The target is a MoaD/ThiS family protein from Gemmatimonadota.

Target sequence: MTTPVRVFVNERPLEVPAGATARDAVRAADRGLERRLDDGSAYLTDGRGIRLAPETPLTAGSILRVVVTARQRIEGVDAHS

Starting antibody Fv, numbered sequentially along the heavy (H:) and light (L:) chains: VH: EVKLLESGGGLVQPGGSLKLSCAASGFTFKDSEMNWVRQAPGKGLEWIGEIATNPFIINYTPSLKDKFIISRDNAKNTLYLQMIKVRSEDTALYYCVRVLQPGGQLSSWGQGTLVTVSA VL: QAVVTQESALTTSPGETVTLTCRSSTGAVTDDHFPNWVQEKPDHLFTGLIGGTSKRVPGVPARFSGSLIGDKAALTITGAQTEDEAIYFCALEYKTYDVFGGGTKLTVL

Every structure and outcome here is predicted, and none has been confirmed by experiment.

## Tryptophan at L:98

What does L:D98W do to a CDR-L3 aspartate that forms a salt bridge with target R31? The calculation disfavors it. Tryptophan only grazes target R35, and H:W47 loses its packing on R31. An aromatic ring seems a poor substitute for negative charge here.

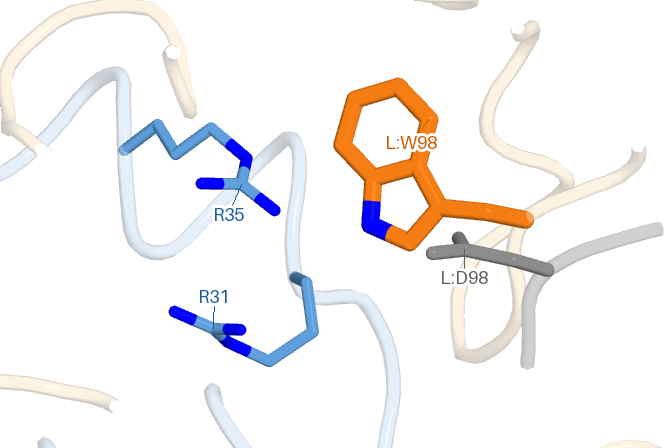
L:D98W with target R31 and R35, the old side chain in gray, the new in orange and the target's residues in blue. These views use one predicted model apiece and draw its polar contacts as dashes; the discussion ignores those that don't recur across predictions.

## Tryptophan at L:31

How does L:D31W fare in CDR-L1, where the aspartate just brushes target R36? The calculation is indifferent, so the parent sequence stays. Tryptophan only skims target R36 and V77, suggesting a peripheral position.

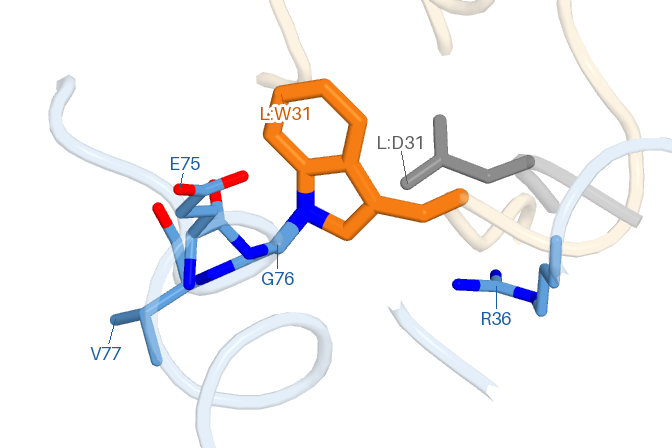
L:D31W with target R36, E75, G76 and V77.

## Glycine at L:95

L:K95 in CDR-L3 packs against target D30 and shares a backbone hydrogen bond with R31, so what follows from L:K95G? The mutant is strongly disfavored and cannot be placed confidently on the target. Glycine removes the packing side chain and may loosen the loop.

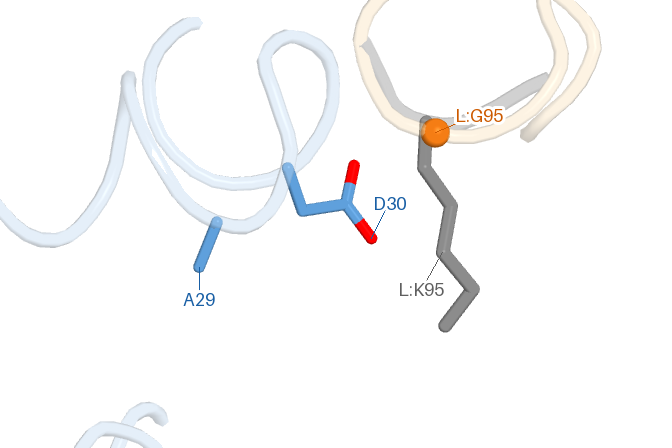
L:K95G overlaid on the parent's pose, with target A29 and D30.

## Serine at L:96

What about L:T96S next door, where threonine lightly touches target A28 through R31? It too is heavily disfavored, with no reliable pose. Such faint contacts don't explain the result, though threonine's branching may help shape CDR-L3.

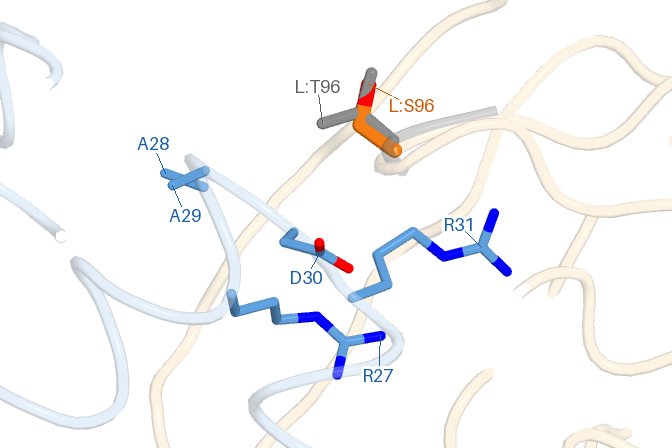
L:T96S overlaid on the parent's pose, with target R27 through R31.

## Valine at H:102

Can H:P102V stand in for the CDR-H3 proline resting on target D39? The calculation strongly disfavors the mutant and settles on no clear pose. Valine is similar in size, so the backbone constraint of proline may be what matters.

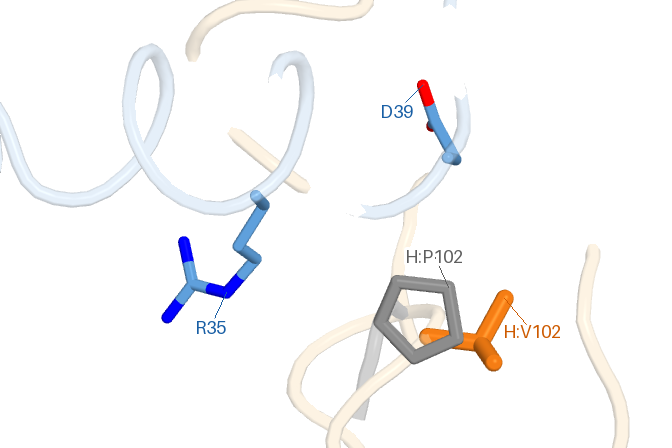
H:P102V overlaid on the parent's pose, with target R35 and D39.

## Lysine at H:58

Does H:I58K matter, given that this CDR-H2 isoleucine has no consistent target contact? It is favored by the calculation and becomes the parent sequence. Lysine makes no lasting contact either, while H:I57 comes off target A28 and L:F34 off R36. The contacts leave the gain unexplained.

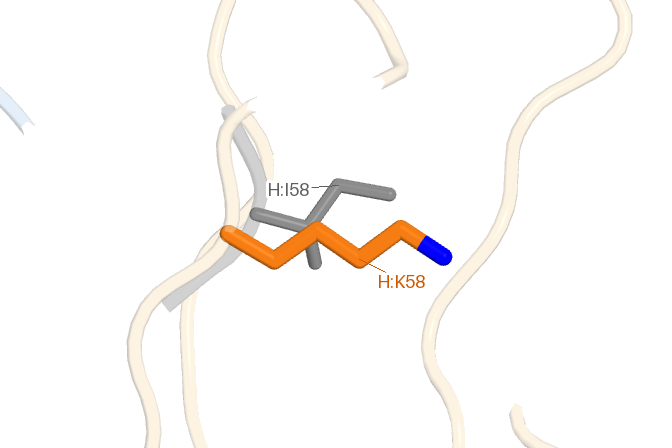
L:-chain and target residues aside, the view is a close-up of H:I58K, with no target residue near enough to draw.

## Leucine at L:32

What happens when L:D32L replaces the CDR-L1 salt bridge partner of target R36? The mutant is disfavored. Leucine packs on R36, but nonpolar contact apparently cannot make up for the lost charge pairing.

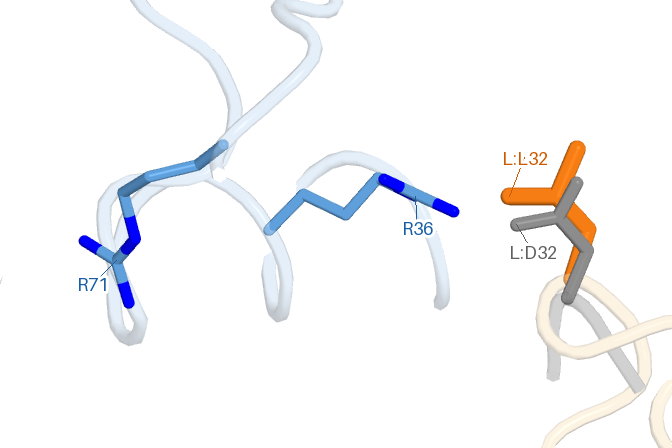
L:D32L with target R36 and R71.

## A tryptophan and three glutamines

How does H:I57W/L:D32Q/L:E93Q/L:Y97Q fare? In the parent, H:I57 packs on target P17, D24 and R27, and L:D32 pairs with R36. L:E93 bridges to R31 and R35, packs on R31 and hydrogen-bonds to the G32 backbone, while L:Y97 brushes R31.

The combination is sharply disfavored, leaving no dependable pose. Neutralizing acids beside arginines is a plausible cause, as is tryptophan's bulk, but no substitution can be singled out.

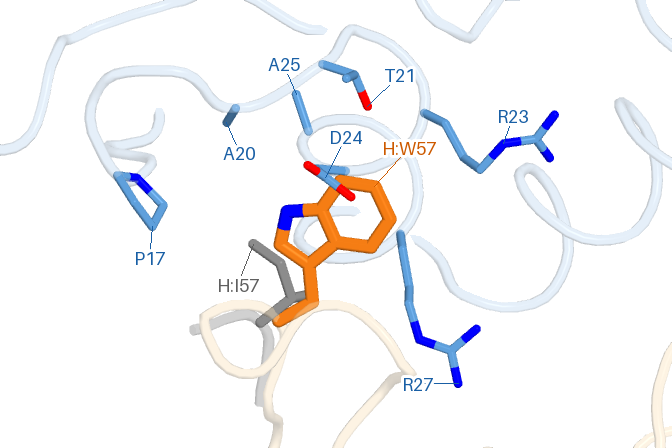
H:I57W overlaid on the parent's pose, with target residues including P17, D24 and R27.

## Substitutions in four loops

What comes of H:T53K/H:G103D/L:F34S/L:E93D? H:T53 has no steady target contact, H:G103 grazes target R35, L:F34 packs on G32 and R35, and L:E93 pairs with R31 and R35.

The calculation favors this mutant, which becomes the parent sequence. L:D93 keeps the salt bridges, L:S34 just reaches R35, and neither H:K53 nor H:D103 holds a target contact. New hydrogen bonds involving backbone atoms link L:D32 to R35, and L:K95 and L:Y97 to R31, although H:W47 and H:Q101 lose their packing. Smaller side chains may let the light chain settle closer, but this mutant alone cannot assign credit.

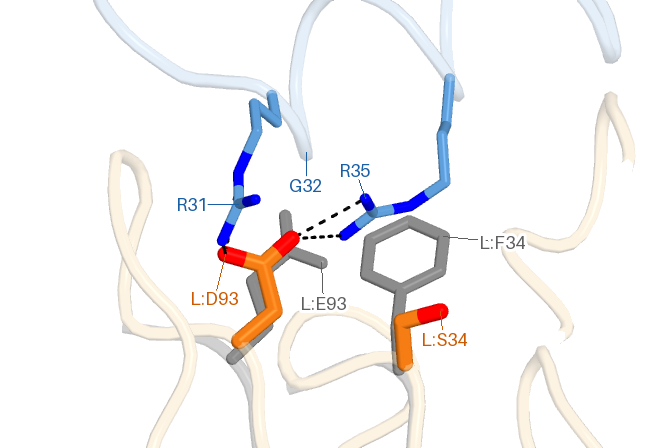
L:E93D and L:F34S with target R31, G32 and R35.

## Alanine at H:54

H:N54 in CDR-H2 packs on target D24 and hydrogen-bonds to it, so what does H:N54A do? It is favored and carried forward as the parent sequence. Alanine has no stable contact, but neighboring H:P55 now packs on target P17, A20 and D24, while H:F56 leaves P17 and H:E33 stops packing on R27. The smaller residue probably lets the loop reseat.

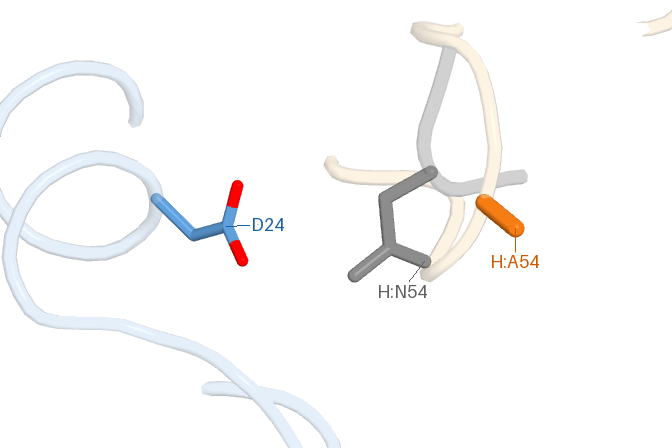
H:N54A with target D24.

## Isoleucine at H:55

With that proline lying against target P17, A20 and D24, what is the effect of H:P55I? The calculation disfavors it by a wide margin. The pose shifts, isoleucine finds no steady contact, and H:I57 loses P17. Hydrophobicity alone seems insufficient without proline's ring.

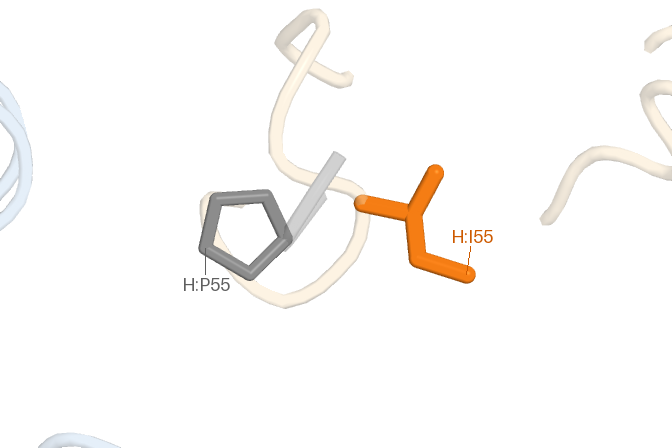
H:P55I with the parent overlaid on the mutant's pose and no target residue near enough to draw.

## Proline at H:57

What does H:I57P do to the isoleucine covering target P17, D24, R27 and A28? This mutant is strongly disfavored, and its pose is uncertain. Proline likely gives up isoleucine's reach and may distort the CDR-H2 backbone.

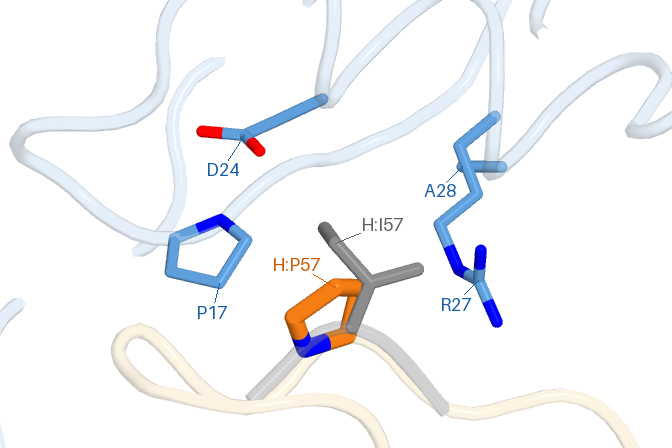
H:I57P overlaid on the parent's pose, with target P17, D24, R27 and A28.

## Glutamate at L:93

Does side-chain length matter in L:D93E, where aspartate pairs with target R31 and R35? The calculation disfavors the longer acid. Glutamate keeps the salt bridges and packs on R31, and other contacts appear, but H:E50 loses its packing on R31, as do H:A52 and H:I57 on target R27. The extra methylene may nudge the heavy chain off the helix, which suggests that L:E93D contributed to the earlier gain.

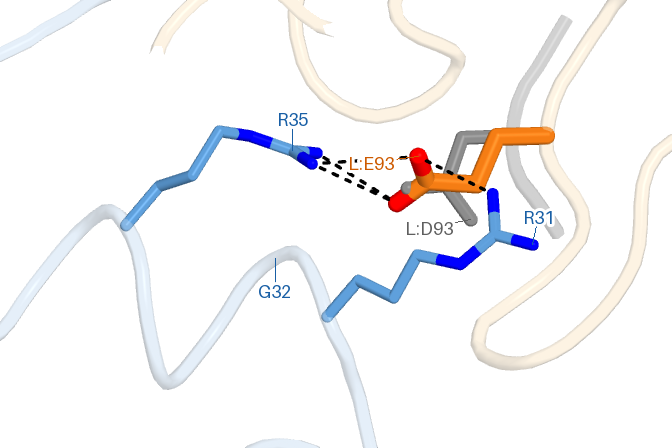
L:D93E with target R31, G32 and R35.

## Arginine at L:94

How is L:Y94R received, when the CDR-L3 tyrosine makes only glancing contact with target R31? It is heavily disfavored. Arginine touches R31 just as lightly, L:K95 ends up near the like-charged target R12, and CDR-H2 loses packing on P17 and R27. Positive charge may be unwelcome here, or tyrosine may support the loop.

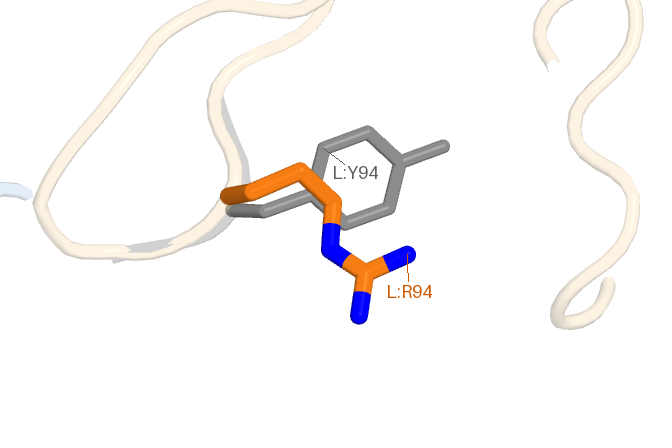
L:Y94R, with no target residue near enough to draw.

## Glycine at H:55

What if H:P55G removes the side chain that packs on target P17, A20 and D24? The mutant is disfavored, though less severely than with isoleucine. Glycine holds no contact, H:A52 comes off target R27 and H:I57 off P17. Both results suggest that proline supplies shape as well as packing.

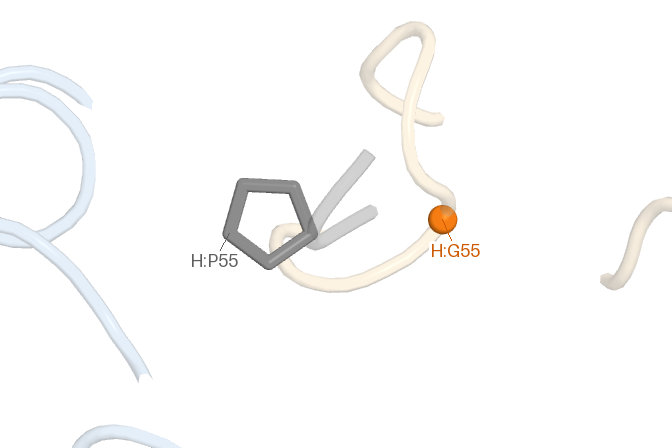
H:P55G with the parent overlaid on the mutant's pose and no target residue near enough to draw.

## Starting residues in CDR-H2 and CDR-L3

What does H:K53T/H:A54N/H:K58I/L:D93E do? The three heavy-chain residues have no consistent target contact, while L:D93 pairs with target R31 and R35.

The calculation strongly disfavors the set. The restored heavy-chain residues make no steady contact, and L:E93 keeps the salt bridges while adding packing on R31 and a hydrogen bond to G32. However, H:A52 and H:I57 slip off target R27, and L:K95 loses a hydrogen bond to R31. The drop exceeds that of L:D93E alone, so the CDR-H2 substitutions probably matter as a group.

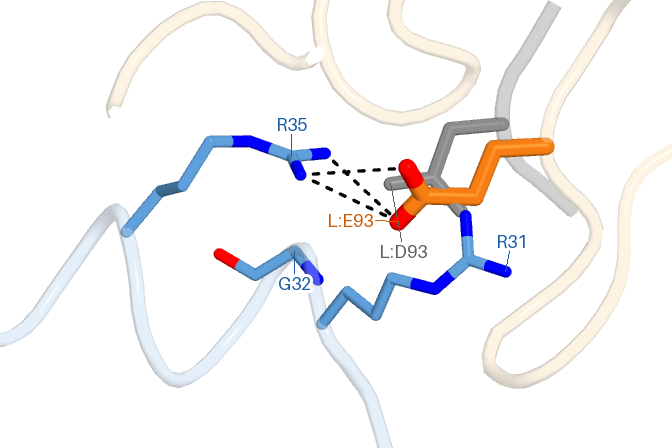
L:D93E in the combined mutant, with target R31, G32 and R35.

## What the target wants

The best design carries H:T53K/H:N54A/H:I58K/H:G103D/L:F34S/L:E93D. It is strongly favored over the starting antibody, and its interface is predicted with confidence.

Its sequence: VH: EVKLLESGGGLVQPGGSLKLSCAASGFTFKDSEMNWVRQAPGKGLEWIGEIAKAPFIKNYTPSLKDKFIISRDNAKNTLYLQMIKVRSEDTALYYCVRVLQPDGQLSSWGQGTLVTVSA VL: QAVVTQESALTTSPGETVTLTCRSSTGAVTDDHSPNWVQEKPDHLFTGLIGGTSKRVPGVPARFSGSLIGDKAALTITGAQTEDEAIYFCALDYKTYDVFGGGTKLTVL

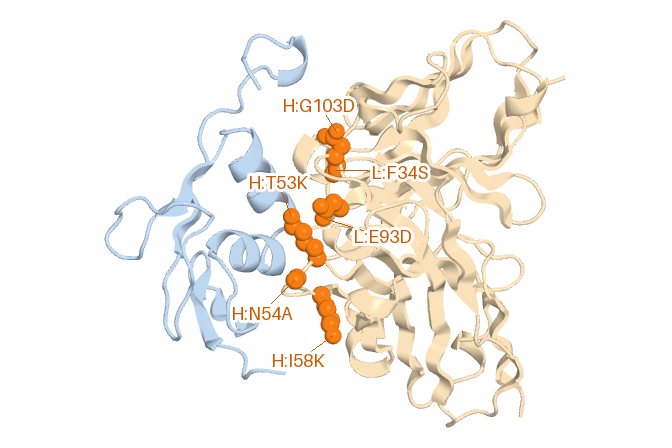
The final complex, with the target in pale blue, the binder in pale orange and side chains that differ from the start as orange spheres.

The predictions favor acidic side chains facing the target's helical arginines. H:E33 and H:E50 meet R27; H:E50, L:D93 and L:D98 meet R31; L:D93 also reaches R35; and L:D32 pairs with R36 and the loop residue R71. At L:93, aspartate is preferred to glutamate.

Beside this charged patch, the predictions favor compact packing, with H:P55 and H:I57 over target P17, A20, D24, R27 and A28, and H:A52 against R27. Alanine at H:54 and lysine at H:58 help without steady contacts of their own. L:Y94, L:K95, L:T96 and H:P102 are best kept, probably in part for loop shape.

The calculation argues against hydrophobic replacements for L:D32 or L:D98, arginine at L:94, glycine at L:95, proline at H:57, and swapping out the prolines at H:55 and H:102.